# Nanobody substitutions at a strand and helix site on PqqD

A phenylalanine, the only one in the chain, sits on a helix of PqqD, the pyrroloquinoline quinone biosynthesis peptide chaperone from Streptomyces. The site spans this helix and a nearby valine-rich strand, and the binder is a nanobody (VHH). All structures and binding outcomes here are computed, and none has been checked by experiment.

Target sequence: MTATVWRPALPPGGLLRTDAARGQEVLLLPERVVVLHGSARRVLELCDGQHTVDDITTQLTQQHPGSARAEDIAHFLTRLHAQGCLQ

Starting nanobody: QVQLQESGGGLVQPGGSLRLSCAASGRTIRGLDMGWFRQAPGKGREFVASIDGRSGFTDYTDSVKGRFTISRDNAKNTMYLQMNNLKPEDTATYYCARIRILRIFSVIILNFHWGQGTQVTVSS

Co-folded model of the target and the binder:
Amino acid sequence: MTATVWRPALPPGGLLRTDAARGQEVLLLPERVVVLHGSARRVLELCDGQHTVDDITTQLTQQHPGSARAEDIAHFLTRLHAQGCLQ
Amino acid sequence: QVQLQESGGGLVQPGGSLRLSCAASGRTIRGLDMGWFRQAPGKGREFVASIDGRSGFTDYTDSVKGRFTISRDNAKNTMYLQMNNLKPEDTATYYCARIRILRIFSVIILNFHWGQGTQVTVSS
């Protein structure tokens, strides 16, 4: 059960939203919220279950050079997964 | 695992001060990331302040910087929010919560398991 390449996805019921009244970007989940800053929103927009972590890091570092390091993006995804905020 | 109870709200004039308390039970708050949130009538819940459980680093929403101070007393198992120079726009129900701070991108994870909160009303 170990050969499958991880393709991060928002969990069921997860929604990316901009709270314009507060100036905050959030990932809304059924029983929690994740307050997002920096490149976090852009990373999560690619978490659609169709991109590997390598796909995500490559695309973001190509499209937004200098905004985030590939290892930081991968670590962020791993941390969110460990917290139950990604599949 | 940790139960949190807010207190210390009240009615205060503009420019006044209040200290909110978040008493914890069930486990120590040592090492836990925690935060304060507020909700004004008809508005969504917003982040106010956070404290990193390991480093003690604090962060604040812009509108309260310089006026509010988050702190904790591990011996009393209680987190505080000292609110000075209160303004009418600070009127809200205040909630404390256990959170998780991810230092990569400064992301905050919080659960929607809210208590009753404590009401702060600032009126002239």
């Amino acid at each position: 059960m170990t050969a499958t390449v991880w393709r991060p996805a928002l969990p069921p019921g997860g929604l990316l939203r901009t709270d314009a009244a507060r100036g905050q970007e959030v990932l809304l989940l059924p029983e929690r919220v994740v307050v997002l800053h920096g490149s976090a929103r852009r990373v999560l927009e690619l978490c659609d279950g169709q991109h590997t972590v390598d796909d995500i890091t490559t695309q973001l570092t190509q499209q937004h050079p200098g905004s985030a390091r590939a290892e930081d993006i991968a670590h962020f995804l791993t941390r969110l997964h460990a917290q139950g905020c990604l599949q | 695992q940790v139960q949190l109870q807010e207190s210390g709200g009240g009615l205060v004039q503009p420019g006044g001060s209040l200290r909110l308390s978040c008493a914890a039970s069930g486990r120590t708050i040592r090492g836990l990331d925690m935060g304060w949130f507020r909700q004004a009538p008809g508005k969504g819940r917003e982040f106010v302040a956070s404290i990193d459980g390991r480093s003690g680093f604090t962060d604040y929403t812009d509108s309260v910087k310089g006026r509010f101070t988050i702190s904790r007393d591990n011996a009393k198992n209680t987190m505080y929010l000292q609110m000075n120079n209160l303004k009418p726009e600070d009127t809200a129900t205040y909630y404390c919560a256990r959170i998780r701070i991810l230092r990569i991108f400064s992301v905050i994870i919080l659960n929607f398991h809210w208590g009753q909160g404590t009401q702060v009303t600032v009126s002239s």

Numbering runs sequentially along each chain, without an antibody scheme. Residues from 100 upward belong to the nanobody's CDR3, and lower numbers belong to the target unless stated otherwise.

At the start, CDR3 makes backbone hydrogen bonds along E31, V33 and V35 and lays hydrophobic side chains against the helix bearing F76. Each variant is made from, and compared with, the parent sequence, meaning the best design so far.

## 1. Positions 104 and 110

The substitutions are I to Y at position 104 and L to N at position 110. I104 rests against D72, H75 and F76, while L110 covers V33 and pairs with its backbone.

The predicted effect is negative, and the parent sequence stays. The variant has no reliable placement on the target. Tyrosine may crowd the helix, or asparagine may be too polar to cover a valine.

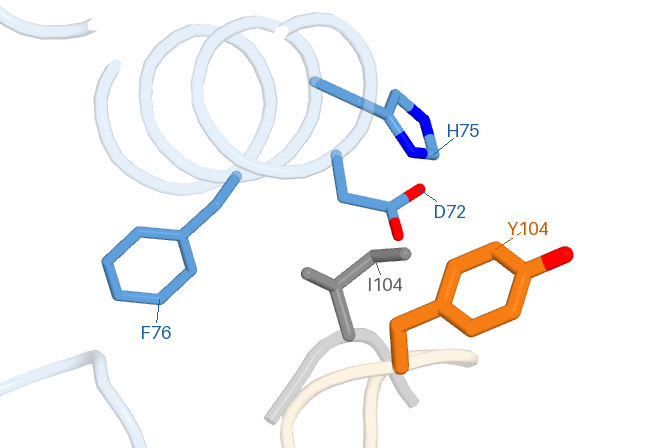
I to Y at position 104 near D72, H75 and F76, with the variant laid onto the parent's pose (old side chain gray, new one orange, target residues blue). Throughout, dashed lines are the polar contacts of just the one model drawn; the text counts only contacts that most of the models share.

## 2. Positions 100 and 110

This variant carries R to T at position 100 and L to F at position 110. R100 touches Q83 and lies near the similarly charged R79, and L110 sits on V33.

The pair is predicted to be deleterious and is dropped. The model settles on no clear binding mode. Removing a charge repulsion and keeping position 110 hydrophobic both seem chemically reasonable, so the cause is unresolved.

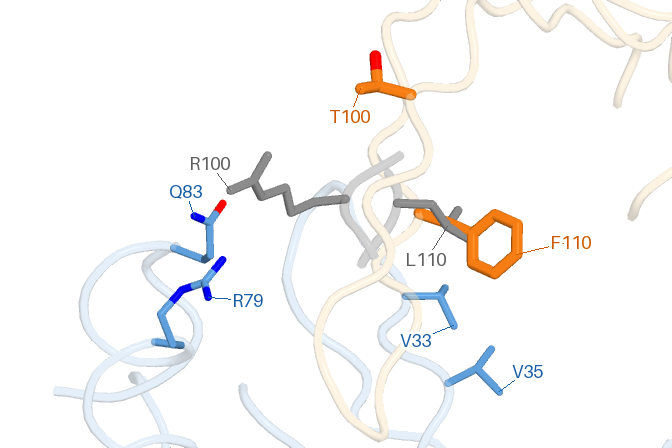
R to T at position 100 and L to F at position 110, with V33, V35, R79 and Q83.

## 3. Positions 105 and 106

Next come F to P at position 105 and S to G at position 106. F105 lies among S39, A40, A68 and F76, and S106 has a hydrogen bond to H37 involving backbone.

The predicted effect is positive, and this variant becomes the parent sequence. The pose shifts: P105 only grazes F76 and R79, and G106 bonds to H37 backbone to backbone. V107 gains V34, and L102 moves from R79 to Q83. At R22, the nanobody's framework loses a salt bridge from its E46 and gains contact through its F47. Proline and glycine together may favor a turn that seats the loop better.

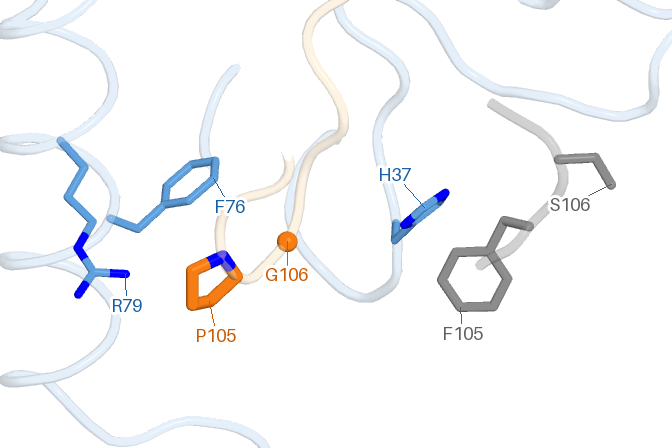
F to P at position 105 and S to G at position 106, with H37, F76 and R79 and the old binder laid onto the new pose.

## 4. Position 108

The single substitution is I to T at position 108. I108 pairs with the backbone of V35 and leans against H37.

Threonine is predicted to be beneficial and is carried forward. It keeps the backbone pairing and adds a hydrogen bond to H37. Like isoleucine it is beta-branched, which suits a strand, but its hydroxyl probably makes a better partner for the polar histidine.

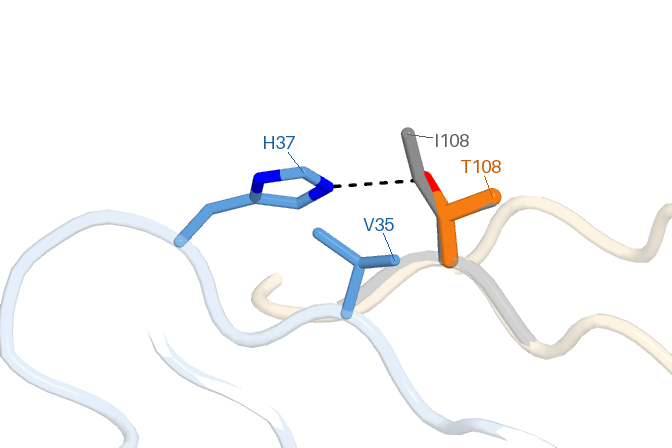
I to T at position 108, beside V35 and H37.

## 5. Positions 102 and 104

The substitutions are L to N at position 102 and I to S at position 104. L102 contacts Q83, and I104 now only brushes R79 and L80.

The predicted effect is neutral, so the parent sequence is retained. Both new residues sit at the fringe of Q83. P105 gains a backbone hydrogen bond to R79, while V107 loses L36. Neither position seems to need a hydrophobic side chain in this pose.

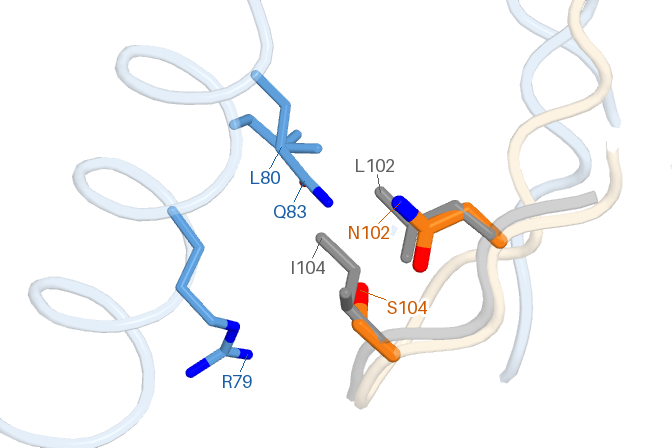
L to N at position 102 and I to S at position 104, with R79, L80 and Q83.

## 6. Positions 108 and 110

This variant combines T to I at position 108 with L to K at position 110. T108 hydrogen bonds to H37, and L110 covers V33.

The combination is predicted to be deleterious and is set aside. Both backbone pairings survive, but I108 merely touches H37, K110 gives up the side-chain contact with V33, and V107 loses L36. Undoing the substitution from variant 4 probably explains some of the cost, and lysine may add to it.

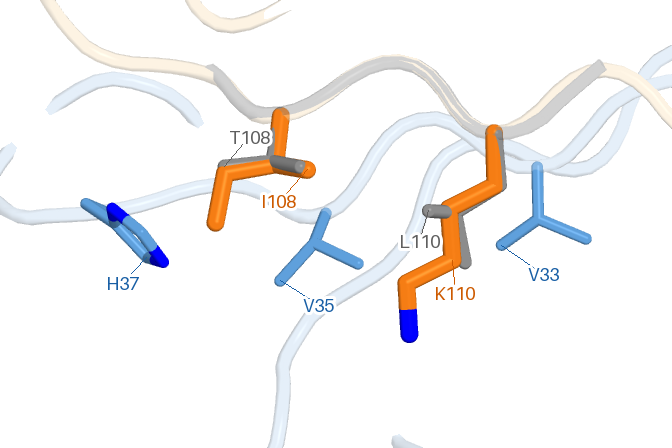
T to I at position 108 and L to K at position 110, with V33, V35 and H37.

## 7. Positions 105 and 106

Here the substitutions are P to Y at position 105 and G to Y at position 106. P105 rests on R79, and G106 pairs with the backbone of H37.

The predicted effect is strongly negative, leaving the parent sequence in place. No dependable pose emerges. Adjacent tyrosines may be too bulky here, or may disturb the loop shape that proline and glycine allow.

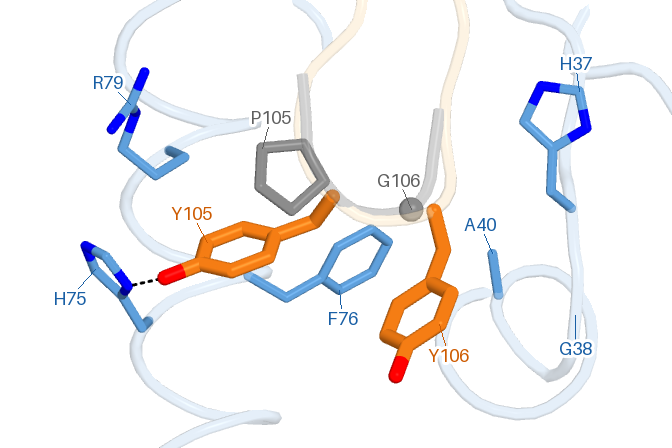
P to Y at position 105 and G to Y at position 106, amid H37, G38, A40, H75, F76 and R79.

## 8. Positions 106 and 108

G to I at position 106 accompanies T to D at position 108. G106 and T108 both hydrogen bond to H37, and T108 also pairs with V35.

The variant is predicted to be neutral and is not adopted. Those bonds persist, I106 reaches A40 and F76, and L110 picks up V35. However, V107 loses L80 and F112 loses its backbone bond to E31. Gains and losses may cancel, and glycine is apparently not essential at position 106.

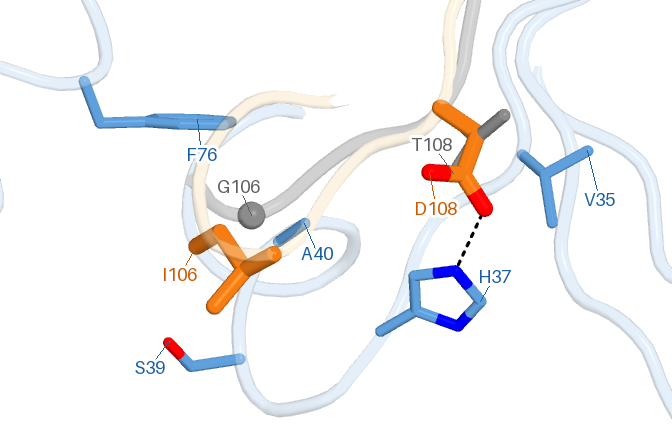
G to I at position 106 and T to D at position 108, with V35, H37, S39, A40 and F76.

## 9. Positions 104 and 112

The substitutions are I to P at position 104 and F to L at position 112. I104 lightly touches R79 and L80, while F112 lies against R32 and V33 and pairs with the backbone of E31.

The pair is predicted to be strongly deleterious and is discarded. The nanobody cannot be placed with confidence. A proline directly before P105 may overconstrain the loop, and leucine may cover the end of the strand less well than a ring.

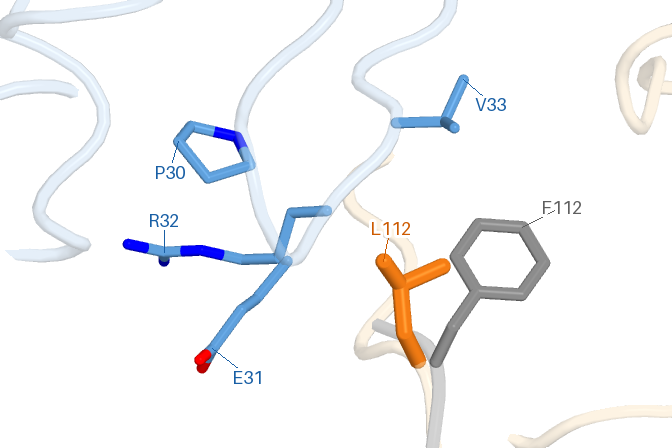
F to L at position 112, with P30, E31, R32 and V33.

## 10. Positions 107 and 109

This variant has V to R at position 107 and I to M at position 109. V107 nestles among V34, L36, F76 and L80, and I109 contacts V34, Q83 and C85.

The predicted effect is large and negative, so the parent sequence stands. The pose is uncertain. Arginine is the likelier culprit, since it brings a long, charged side chain to a hydrophobic pocket, but methionine is not tested alone.

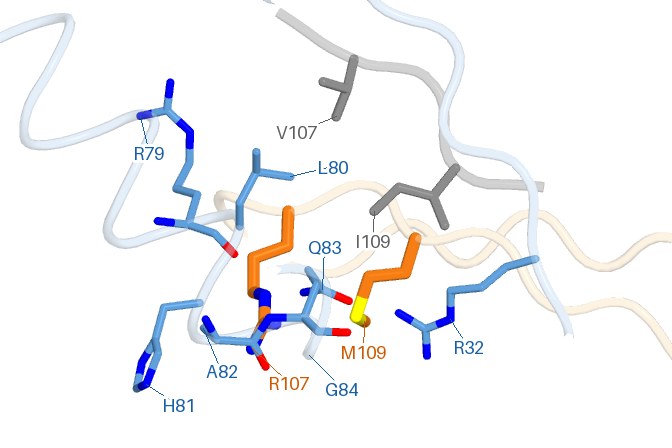
V to R at position 107 and I to M at position 109, with the variant laid onto the parent's pose near R32 and the stretch from R79 to G84.

## 11. Positions 110 and 111

The substitutions are L to Y at position 110 and N to T at position 111. L110 covers V33, and N111 both touches and hydrogen bonds to R32.

Together they are predicted to be beneficial, giving a new parent sequence. Y110 keeps the backbone pairing and spans V33 and V35, while T111 stays against R32 without the hydrogen bond. Wider coverage of the valines and threonine's preference for strands could each contribute. The poor result with phenylalanine in variant 2, though confounded, cautions against assuming that any ring will do.

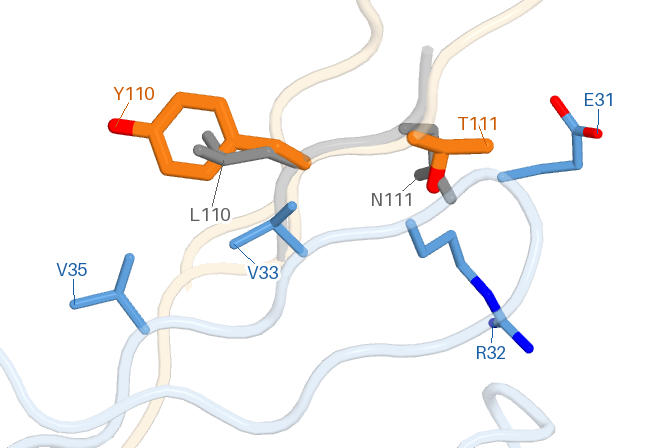
L to Y at position 110 and N to T at position 111, with E31, R32, V33 and V35.

## 12. Positions 33 and 102

This variant pairs D to N at position 33, in the nanobody's CDR1, with L to Q at position 102. The nanobody's D33 has no lasting target contact, and L102 rests against Q83.

The predicted effect is positive, and both substitutions enter the parent sequence. Q102 hydrogen bonds to Q83, perhaps because glutamine reaches further than the asparagine of variant 5. The nanobody's N33 also makes no consistent contact, although an indirect effect of removing the charge is possible.

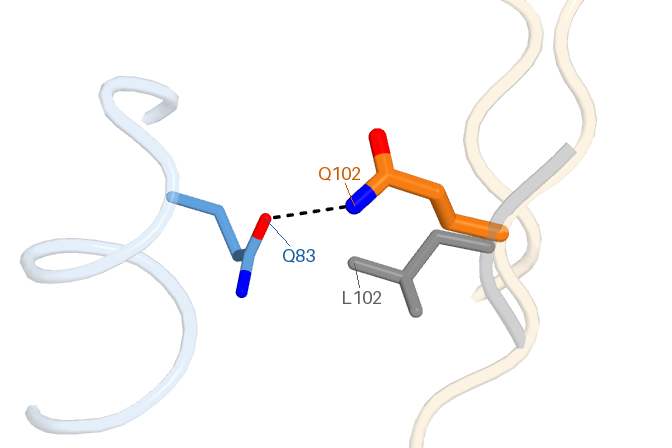
L to Q at position 102, beside Q83.

## 13. Positions 105 and 109

Next are P to S at position 105 and I to D at position 109. P105 lies against R79, and I109 sits among V34, Q83 and C85.

This variant is predicted to be strongly deleterious and is not kept. Modelling yields no trustworthy pose. Burying aspartate against valine and cysteine would probably be costly, and serine may also loosen the turn.

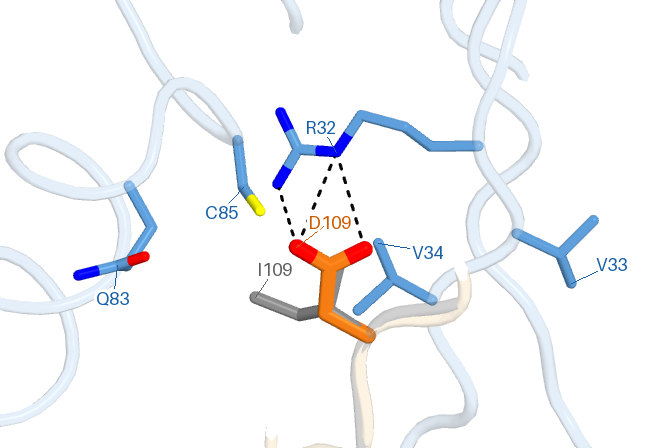
I to D at position 109, with R32, V33, V34, Q83 and C85.

## 14. Positions 107 and 110

The substitutions are V to H at position 107 and Y to H at position 110. V107 occupies the pocket formed by V34, L36, F76 and L80, and Y110 covers V33 and V35.

The predicted effect is strongly negative, and the parent sequence is unchanged. No well-defined complex results. Both histidines bring polar rings to nonpolar surfaces, and the one at 107 may also be too large.

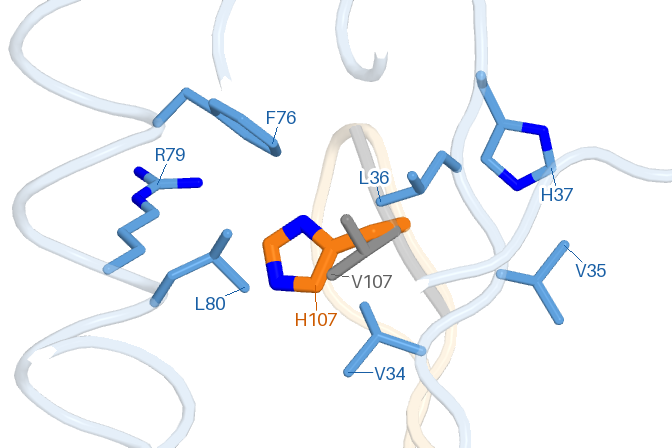
V to H at position 107, surrounded by V34, V35, L36, H37, F76, R79 and L80.

## 15. Positions 110 and 112

This variant carries Y to R at position 110 and F to L at position 112. Y110 lies over V33 and V35, and F112 also touches V33.

The pair is predicted to be strongly deleterious and is dropped. The backbone bonds to V33 and E31 remain, but neither new side chain holds contact with the valines. Backbone pairing alone seems unable to make up for that lost cover.

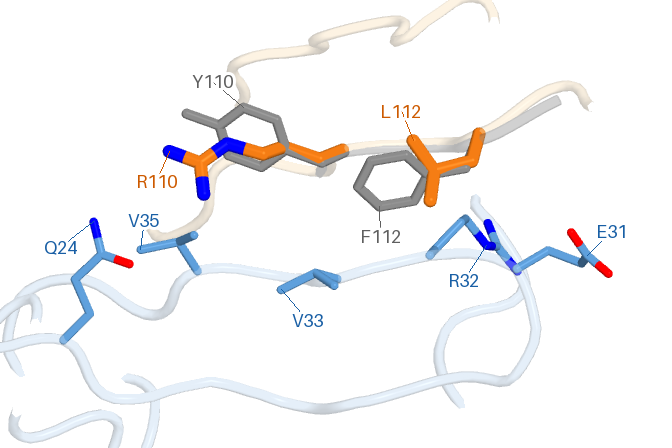
Y to R at position 110 and F to L at position 112, with Q24, E31, R32, V33 and V35.

## 16. Positions 110 and 112

The substitutions are Y to I at position 110 and F to R at position 112. Both parent rings contact V33, and Y110 extends to V35.

The predicted effect is negative, though less so than in variant 15, and the parent sequence stays. Again the backbone bonds persist while the side-chain contacts disappear. Even hydrophobic isoleucine misses the valines, which suggests that shape and reach matter here.

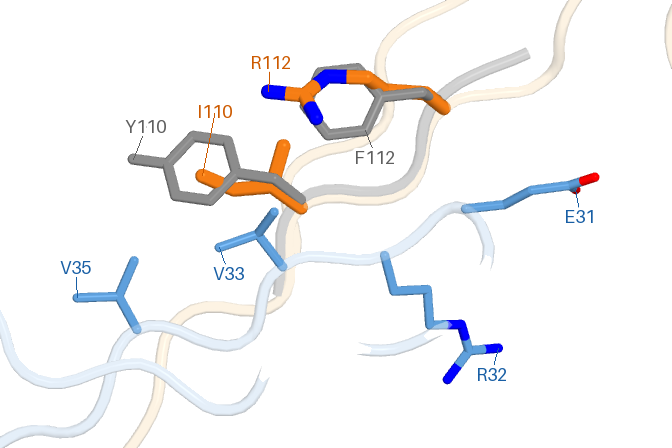
Y to I at position 110 and F to R at position 112, with E31, R32, V33 and V35.

## The resulting design

Variant 12 is the best overall. It differs from the start by the nanobody's N33, Q102, P105, G106, T108, Y110 and T111. Its predicted improvement over the starting design is large, and the modelled interface is moderately confident.

Final nanobody: QVQLQESGGGLVQPGGSLRLSCAASGRTIRGLNMGWFRQAPGKGREFVASIDGRSGFTDYTDSVKGRFTISRDNAKNTMYLQMNNLKPEDTATYYCARIRIQRIPGVTIYTFHWGQGTQVTVSS

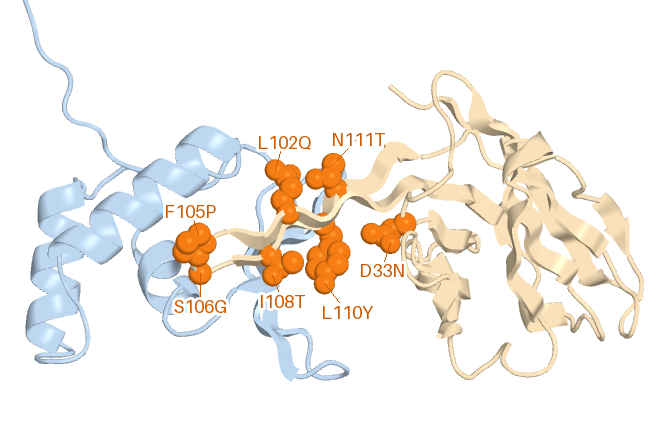
The final complex, with the target pale blue, the nanobody pale orange and side chains that differ from the start as orange spheres.

## What this target wants from a binder

The predictions favor a CDR3 that runs along the target's strand, with positions 106, 108, 110 and 112 pairing with the backbones of H37, V35, V33 and E31. Compact hydrophobic residues carry the core: V107 in the pocket of V34, L36, F76 and L80, and I109 against V34, Q83 and C85. Aromatic Y110 and F112 cover V33, with the tyrosine also reaching V35.

Around this core, the predictions favor a small hydrogen-bonding side chain at 108 for H37, glutamine at 102 for Q83, threonine at 111 against R32, and proline and glycine at 105 and 106. Of the retained substitutions, only T108 is tested alone.

The predictions argue against charged or polar residues at 107 and 109, paired tyrosines at 105 and 106, and replacing the rings at 110 and 112 with charged or aliphatic side chains. Each of these warnings rests on variants with two substitutions.